A phenylalanine sits in a loop between helices of our target, a DUF86 domain-containing protein from Cytophagales. Around it lies a mixed surface of greasy, polar and charged side chains, and our starting point for addressing it is a helical minibinder of 73 residues.

The target: MYNTKNLSYICTMLECIEKIFIYSSNFDNVEDFIWANDQQNYNASWGLLLAIGEESKRLDIALKNEYPQIPWRNIAGMRNFLAHDYRGIDYDLVYEVINNNLPNLKEVLIEMVSKVDYDQSLLRDALDSPYYRHIQYLRNKLHD

The starting binder: MTIREKVEELANADRETAKELFEELMEEFPDEDDAEEIDDELDDEADKNPDFRIRFLPFFWKVAGRIAALRAR

Co-folded model of the target and the binder:
């Protein structure tokens, strides 16, 4: 069982993923997603992708090594995308990552919760907070 | 062509051509040792140019998936 601190990192990444899905889910194509609401949906999704990358660095290396099907190093490197060429952003690439890759990461993160040693009250308190509004399905991990 | 030469061609191609070259590369070199070499060569290109770290992300995902599948029993 991995240290309790990993629960916070996992929950934060899951919430970010769920928000991205909310912000991107009502569009039939990349163009509509990118330009909706003066790019508000896209910009928020972009910031959340970076947050996912940064948070993933905090996960215990041994825990990540149990899920080698996830390219953890390359996810952590997503911030370099903004630093190098935001003007040349491949919108189709961003949309592909959201629609095809994030679902796989979500499933792995949900499984990871079962490998972390945490007090039941810690998870319950987190899920009761407004910061984790969109990951309520984790209540299935609580034992009454 | 070697895996390295294919990855270098991939890095110099536009997005759609790079996807085609990557699929050809994965078909031509299907073994676990091949997948590990493909991952290493993609990583080497991404170390040279950080923009490739994100541009290659779907390729890294597919290679990681193949390696994990080939190692699984």
């Amino acid at each position: 069982m991995y240290n309790t601190k990993n629960l916070s990192y996992i929950c934060t990444m899951l919430e970010c993923i769920e928000k991205i899905f909310i912000y991107s889910s009502n569009f039939d194509n990349v163009e509509d997603f990118i330009w909706a609401n003066d790019q508000q949906n896209y910009n928020a999704s972009w910031g959340l992708l970076l947050a996912i990358g940064e948070e993933s660095k905090r996960l215990d290396i041994a825990l990540k090594n149990e899920y080698p099907q996830i390219p953890w190093r390359n996810i952590a490197g997503m911030r370099n995308f903004l630093a190098h060429d935001y003007r040349g952003i491949d919108y189709d690439l961003v949309y592909e990552v959201i629609n095809n890759n994030l679902p796989n990461l979500k499933e792995v993160l949900i499984e990871m919760v079962s490998k972390v040693d945490y007090d039941q009250s810690l998870l319950r308190d987190a899920l009761d907070s407004p910061y984790y509004r969109h990951i309520q399905y984790l209540r299935n991990k609580l034992h009454d | 062509m070697t895996i390295r030469e294919k990855v270098e061609e991939l890095a110099n191609a536009d997005r759609e051509t790079a996807k085609e070259l990557f699929e050809e590369l994965m078909e031509e070199f299907p073994d676990e040792d091949d997948a590990e070499e493909i991952d290493d060569e993609l990583d080497d290109e991404a170390d040279k140019n950080p923009d490739f770290r994100i541009r290659f992300l779907p390729f890294f995902w597919k290679v990681a998936g193949r390696i994990a599948a080939l190692r699984a029993r």

Every structure and outcome here is a computer prediction, untested in the lab. Changes are always to the binder, and each design is built on and compared with the current lead, the best so far. At first that is the starting binder, which has no reliable predicted position on the target.

## D51->W and A64->D

Do D51->W and A64->D make the predicted association less stable? Yes, it becomes less stable. Helix 4 trades an acid for a bulky aromatic at one position and gains an acid at another. Neither version docks convincingly, so contacts cannot explain the drop.

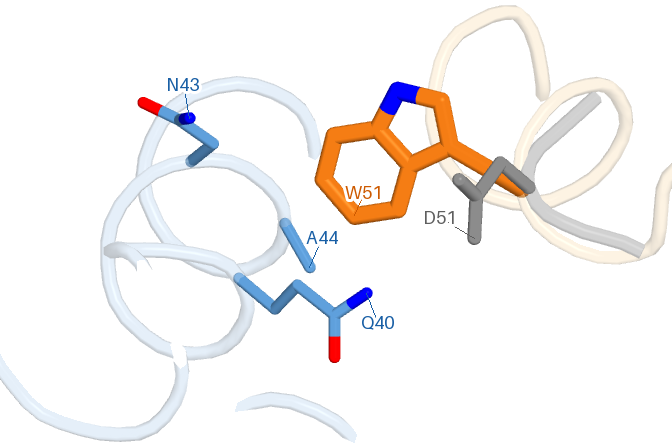
D51->W near target Q40, N43 and A44, with the old binder laid onto the new pose; in close-ups, old side chains are gray, new ones orange and target residues blue. Only one of the repeated predictions is pictured each time, with dashes for its possible hydrogen bonds; the description keeps to bonds found in a majority of the models.

## F60->H

Consider F60->H. Does it raise, lower or preserve predicted binding? It roughly preserves it. Histidine keeps a ring on helix 4 while making it more polar, but the binder's placement stays uncertain. The starting sequence remains the current lead.

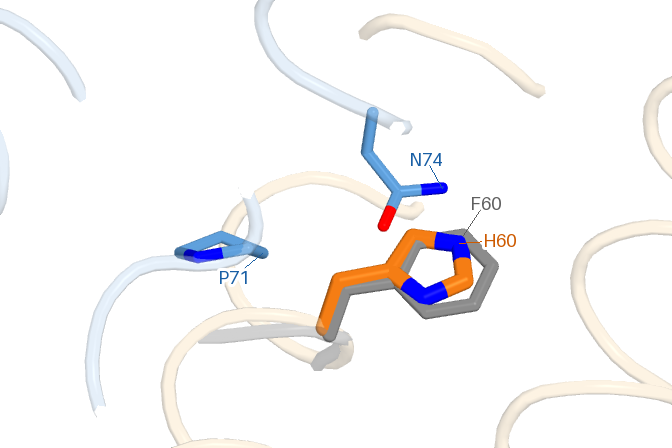
F60->H beside target P71 and N74.

## D43->Y

Should D43->Y count as a predicted gain in binding? No, it loses binding. A large aromatic replaces a small acid on helix 3, and with no dependable pose on either side of the change, the reason is unclear.

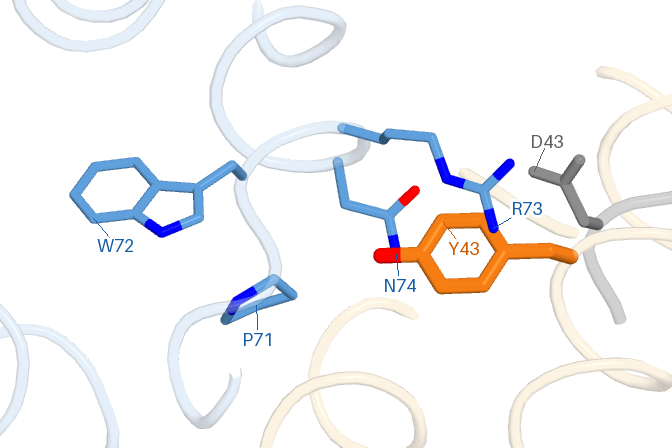
D43->Y with target P71, W72, R73 and N74.

## D51->E and L57->V

Do D51->E and L57->V destabilize the modelled complex? Yes, it is less stable. These are conservative changes to helix 4, lengthening an acid and shortening a hydrophobic side chain. The binder still finds no settled position, leaving no contacts to interpret.

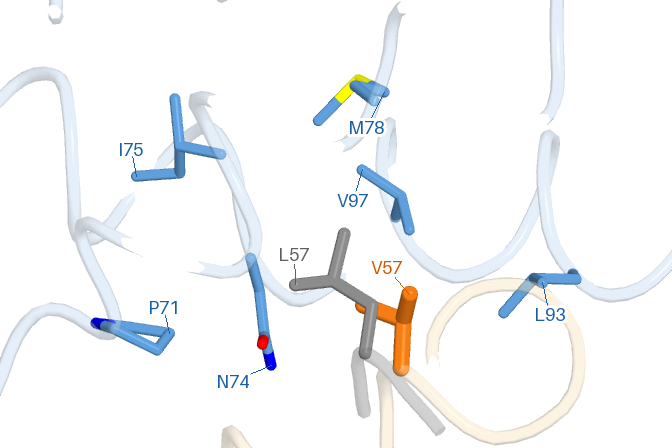
L57->V among target P71, N74, I75, M78, L93 and V97.

## R15->F and R55->G

What do R15->F and R55->G do to predicted binding? They raise it, and this design becomes the current lead. The binder now has a defined pose. F15, on helix 2, rests against the target's D90, D92, L93 and E96, while G55, on helix 4, just grazes target L93.

A phenyl ring can cover leucine and the carbon stems of the surrounding acids, and removing the long arginine at 55 may let helix 4 come closer. Either change, or both, could account for the gain.

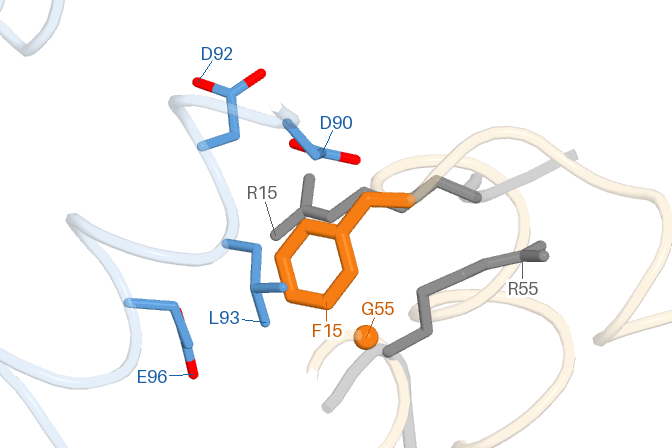
R15->F and R55->G with target D90, D92, L93 and E96.

## F15->N, P58->N and F60->V

Is the design with F15->N, P58->N and F60->V expected to gain binding? No, it loses a great deal, and its pose becomes unreliable. In the current lead, F15 and P58 both touch the target's L93 and E96, P58 also reaches target V97, and F60 lies against target N74. Making two of these polar and shrinking the third probably strips away too much nonpolar contact, though their shares cannot be separated.

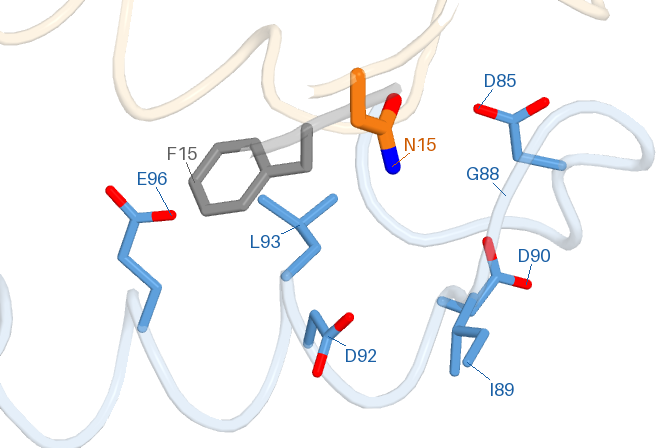
F15->N with nearby target residues, including D90, D92, L93 and E96.

## A68->E

Does A68->E make the predicted association less stable? Yes, much less. A68, late in helix 4, sits against the target's loop residues P68 and Q69, and with glutamate there the binder no longer docks reliably. A longer, charged side chain may be awkward to accommodate, at least in this version of the interface.

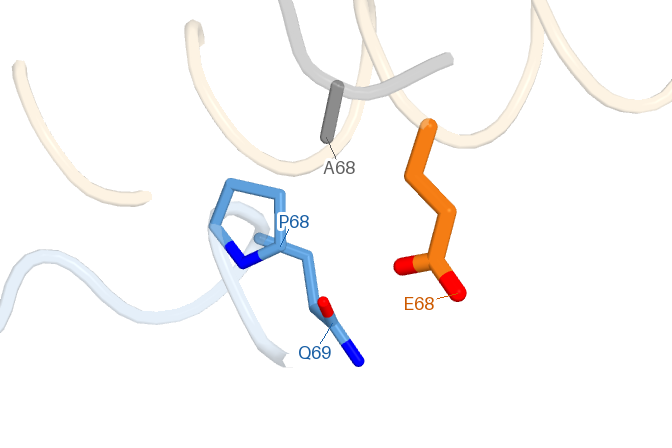
A68->E beside target P68 and Q69.

## F15->D and E16->R

Take F15->D with E16->R. Does computed binding rise, fall or hold? It falls, and the pose is no longer dependable. Binder E16 lies near the like-charged target D92, so arginine looks attractive there. But aspartate at 15 gives up the ring covering target L93 and brings a negative charge to an acidic patch, which may outweigh any benefit.

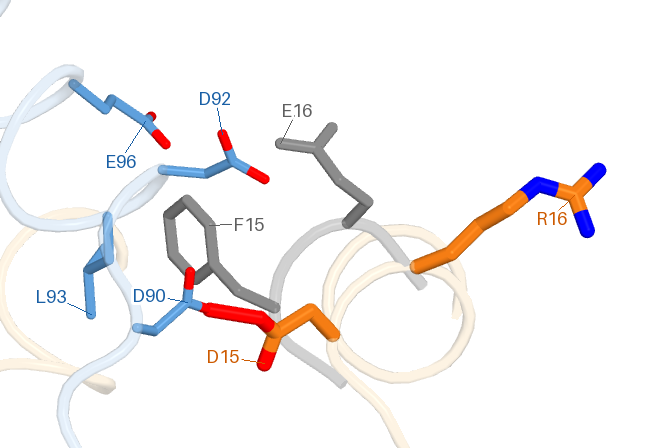
F15->D and E16->R with target D90, D92, L93 and E96.

## D43->Q

Is D43->Q a gain-of-binding variant in the predictions? Yes, it gains binding and becomes the current lead. On helix 3, D43 forms a salt bridge with the target's R73. Glutamine gives that up, but lies along R73 and hydrogen bonds to target N74. Its extra reach and its amide, which can both donate and accept hydrogen bonds, seem to suit this spot better than a charge does.

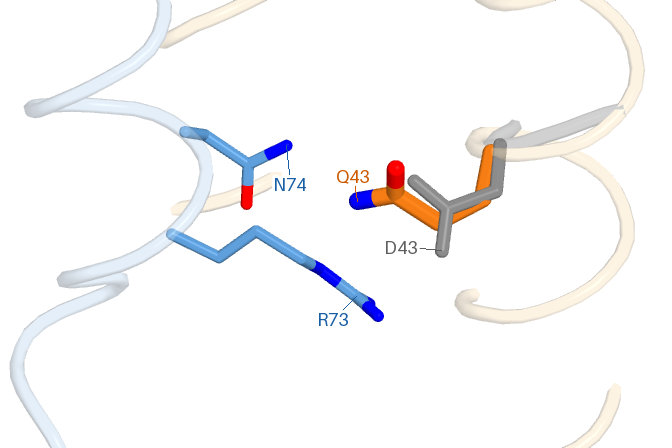
D43->Q with target R73 and N74.

## E16->A, A64->I and A68->R

Do E16->A, A64->I and A68->R weaken the modelled association? Yes, severely, leaving no trustworthy pose. Alanine at 16 removes the like charge near target D92. On helix 4, A64 fits against the target's Q69 and P71, and A68 against its P68 and Q69. Enlarging both alanines could crowd that loop, but no single change can be blamed.

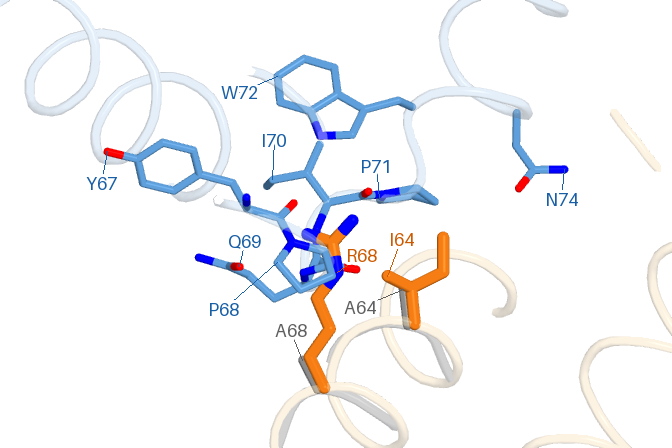
A64->I and A68->R, laid onto the earlier pose, near target P68, Q69 and P71.

## F15->H and A64->L

Consider F15->H with A64->L. Is predicted binding raised, lowered or preserved? It is lowered sharply, and the docking becomes uncertain. In the current lead, F15 makes a backbone hydrogen bond to target D90 as well as covering target L93. Histidine offers a smaller, more polar ring, while leucine adds bulk where A64 meets the target's Q69 and P71. Both are plausible liabilities.

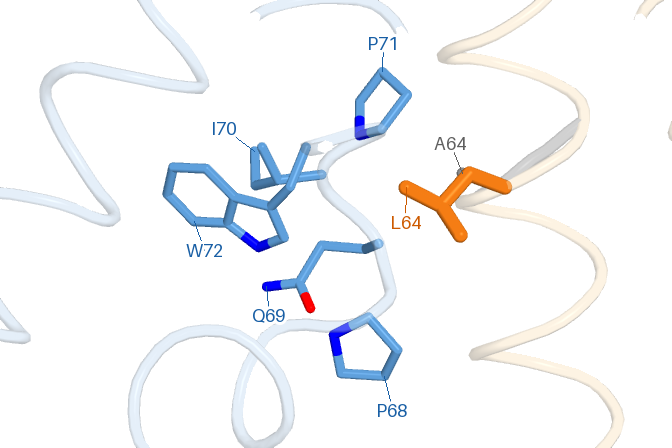
A64->L, laid onto the earlier pose, near target P68, Q69 and P71.

## R53->N

Should R53->N be considered a predicted gain? No, it loses binding. R53, early in helix 4, leans on the target's N80, whereas the shorter asparagine touches the target's loop phenylalanine, F81. In this setting the exchange appears to be a poor one, though the contacts do not say why.

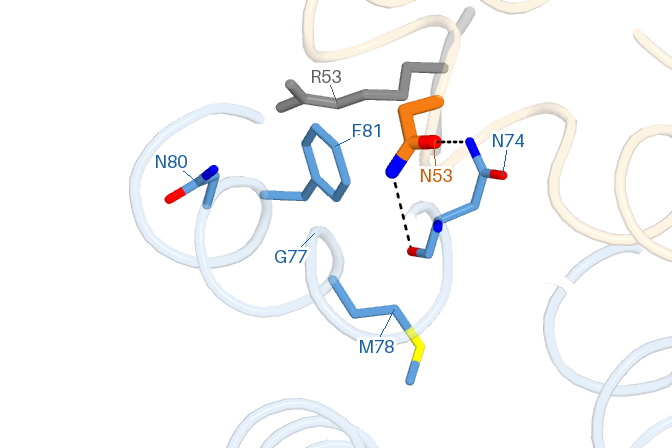
R53->N with target N74, G77, M78, N80 and F81.

## R53->N, I54->F and A64->N

Do R53->N, I54->F and A64->N together make the predicted complex less stable? No, it becomes far more stable, and this design is the new current lead. I54 touches only the target's F81, but F54 nestles among its M78, F81, L93, V94 and V97, a hydrophobic pocket well suited to an aromatic ring.

Binder N53 now hydrogen bonds to target N74 and touches target G77, in place of arginine's contact with N80. Binder N64 keeps alanine's contact with target Q69 but not P71, and binder A68 drifts off target P68.

Filling the pocket is the most appealing explanation, although F54 is not tested alone. Since R53->N by itself is unfavorable, its effect seems to depend on its companions, or to be outweighed by them.

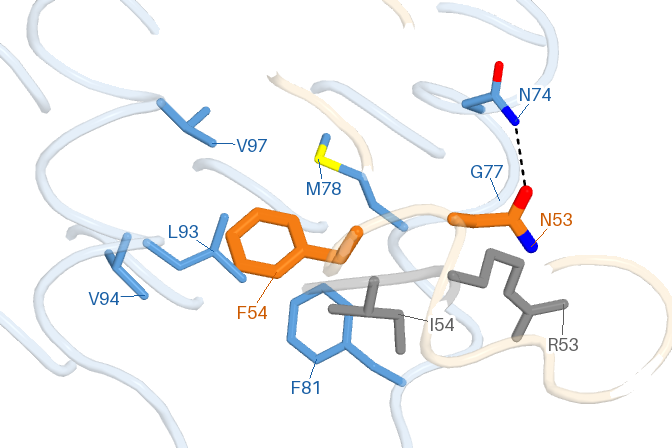
I54->F and R53->N with target N74, G77, M78, F81, L93, V94 and V97.

## F15->K, P58->S and F60->N

Where do F15->K, P58->S and F60->N take predicted binding? Far lower, with no clear pose. Lysine might complement the acids around F15, but the design sacrifices that ring, P58's contact with the target's L93, E96 and V97, and F60's with its P71 and N74. Polar groups seem to be poor substitutes for this set of nonpolar surfaces.

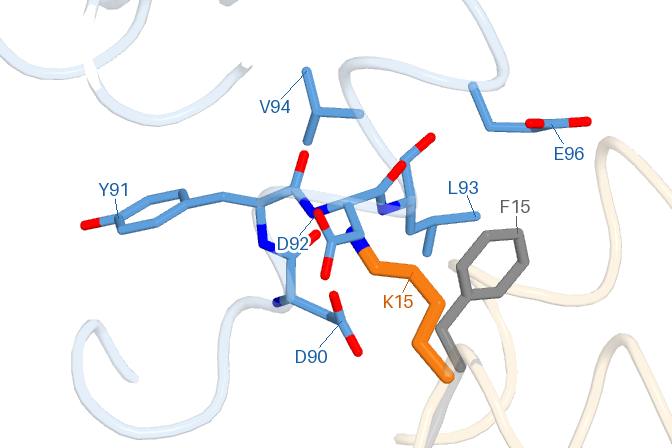
F15->K, laid onto the earlier pose, near target D90, D92, L93 and E96.

## R66->K and A68->E

Are R66->K and A68->E expected to gain binding? No, they lose it heavily. Neither residue at 66 makes a lasting contact with the target, and E68 adds target P68 to alanine's contact with Q69. The visible losses lie elsewhere: binder K19's salt bridge to target E96 and binder W61's hydrogen bond to target N104. The binder may have shifted slightly, but the local contacts do not explain how.

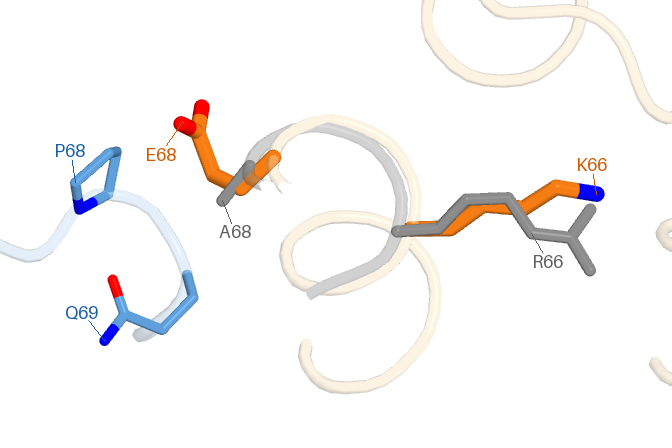
A68->E and R66->K with target P68 and Q69.

## F60->L

Does F60->L make the computed association less stable? Yes, it does. F60 spans the target's P71 and N74, while leucine reaches only N74. A new hydrogen bond from binder N53 to the backbone of N74 does not make up the difference. Flat rings often stack well against proline, so that lost contact is a likely cause.

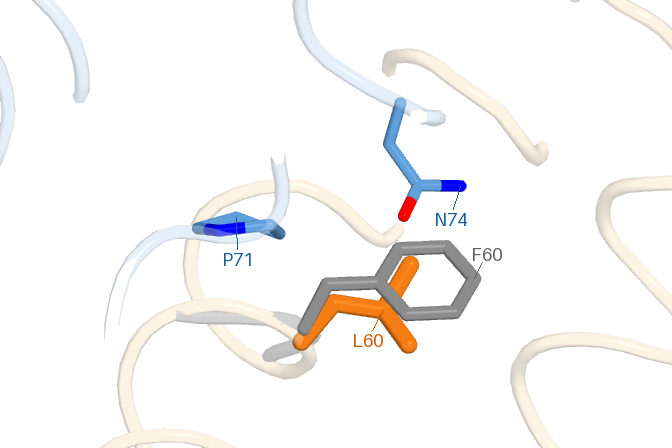
F60->L beside target P71 and N74.

## D39->N

Consider D39->N. Does it raise, lower or preserve modelled binding? It preserves it, more or less. This helix 3 position has no persistent contact with the target as either acid or amide. A hydrogen bond appears between binder D51 and target H84 without evident benefit, and the current lead stays.

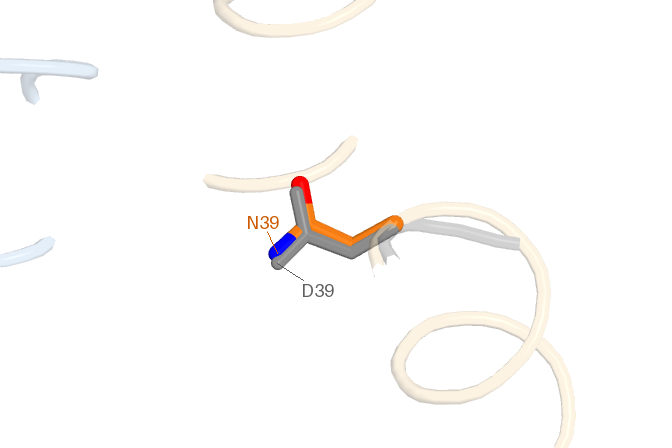
D39->N, with no target residue close enough to draw.

## R4->K, E16->K and A68->E

Do R4->K, E16->K and A68->E amount to a predicted gain? No, the effect is about neutral, so they are not kept. Position 4, on helix 1, has no regular contact with the target. K16 replaces the like-charge pairing with a contact to target D92, and E68 again touches the target's P68 and Q69.

Glutamate at 68 is therefore tolerable in some company. Relief at position 16 might offset a cost at 68, but these changes cannot be disentangled.

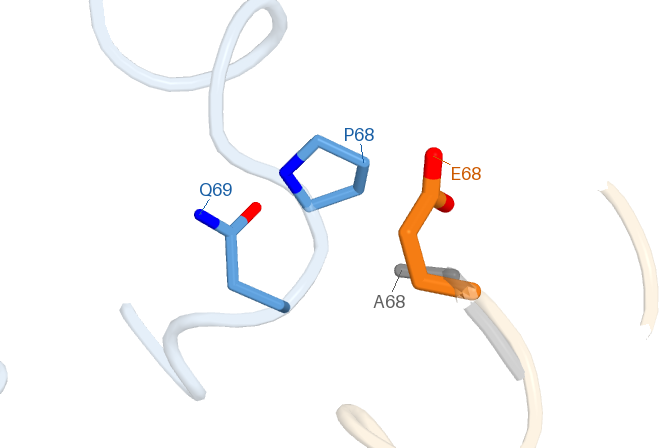
A68->E with target P68 and Q69.

## D14->P and E16->K

Do D14->P and E16->K destabilize the predicted association? Yes, greatly, and the binder loses its defined position. D14, in the loop before helix 2, only brushes target D90, and E16 sits near target D92. Because K16 is tolerated in the previous design, suspicion falls on proline, whose rigid backbone could displace the neighboring F15.

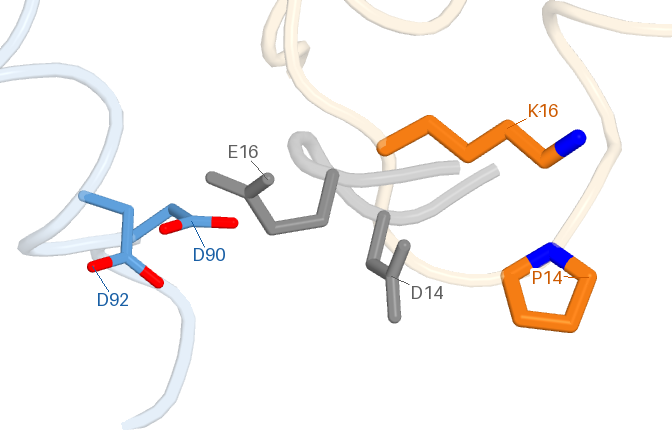
E16->K and D14->P, laid onto the earlier pose, near target D90 and D92.

## What this target wants

The best design overall carries R15->F, D43->Q, R53->N, I54->F, R55->G and A64->N. It has a confidently modelled interface and is predicted to bind far better than the start.

Its sequence: MTIREKVEELANADFETAKELFEELMEEFPDEDDAEEIDDELQDEADKNPDFNFGFLPFFWKVNGRIAALRAR

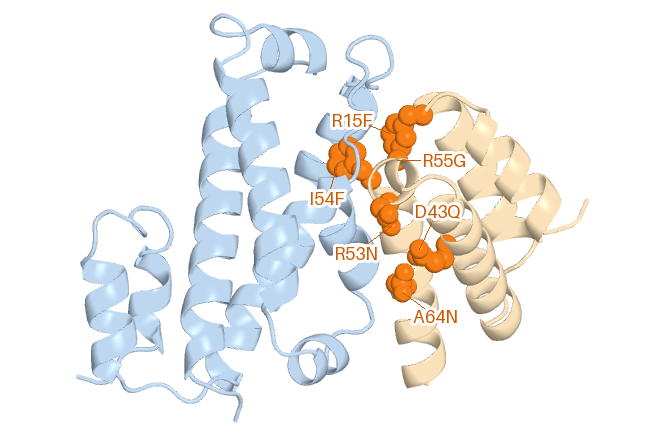
The final complex, with the target pale blue, the binder pale orange and side chains that differ from the start as orange spheres.

The predictions favor a nonpolar center built on aromatic rings. Binder F54 fills the pocket by target M78, F81 and V94, F15 covers target L93 amid its acidic neighbors, and F60 spans target P71 and N74. Binder L57 and P58 add contact with target V97. W61, never varied, lies among the target's I70, P71, I75 and L105 and hydrogen bonds to its N104.

Around that center, the favored design places amides at 43 and, alongside F54 and N64, at 53, both hydrogen bonding to target N74. Binder D47 and K19 form salt bridges with target R73 and E96. Glycine at 55 and modest side chains at 64 and 68 complete the fit.

The predictions argue against shrinking F60 to leucine and, less directly because other changes come along, against polar replacements for F15 or P58, bulky hydrophobics at 64 and proline at 14. A long, charged residue at 68 is risky, and removing the like charge at 16 brings no gain in any combination tried.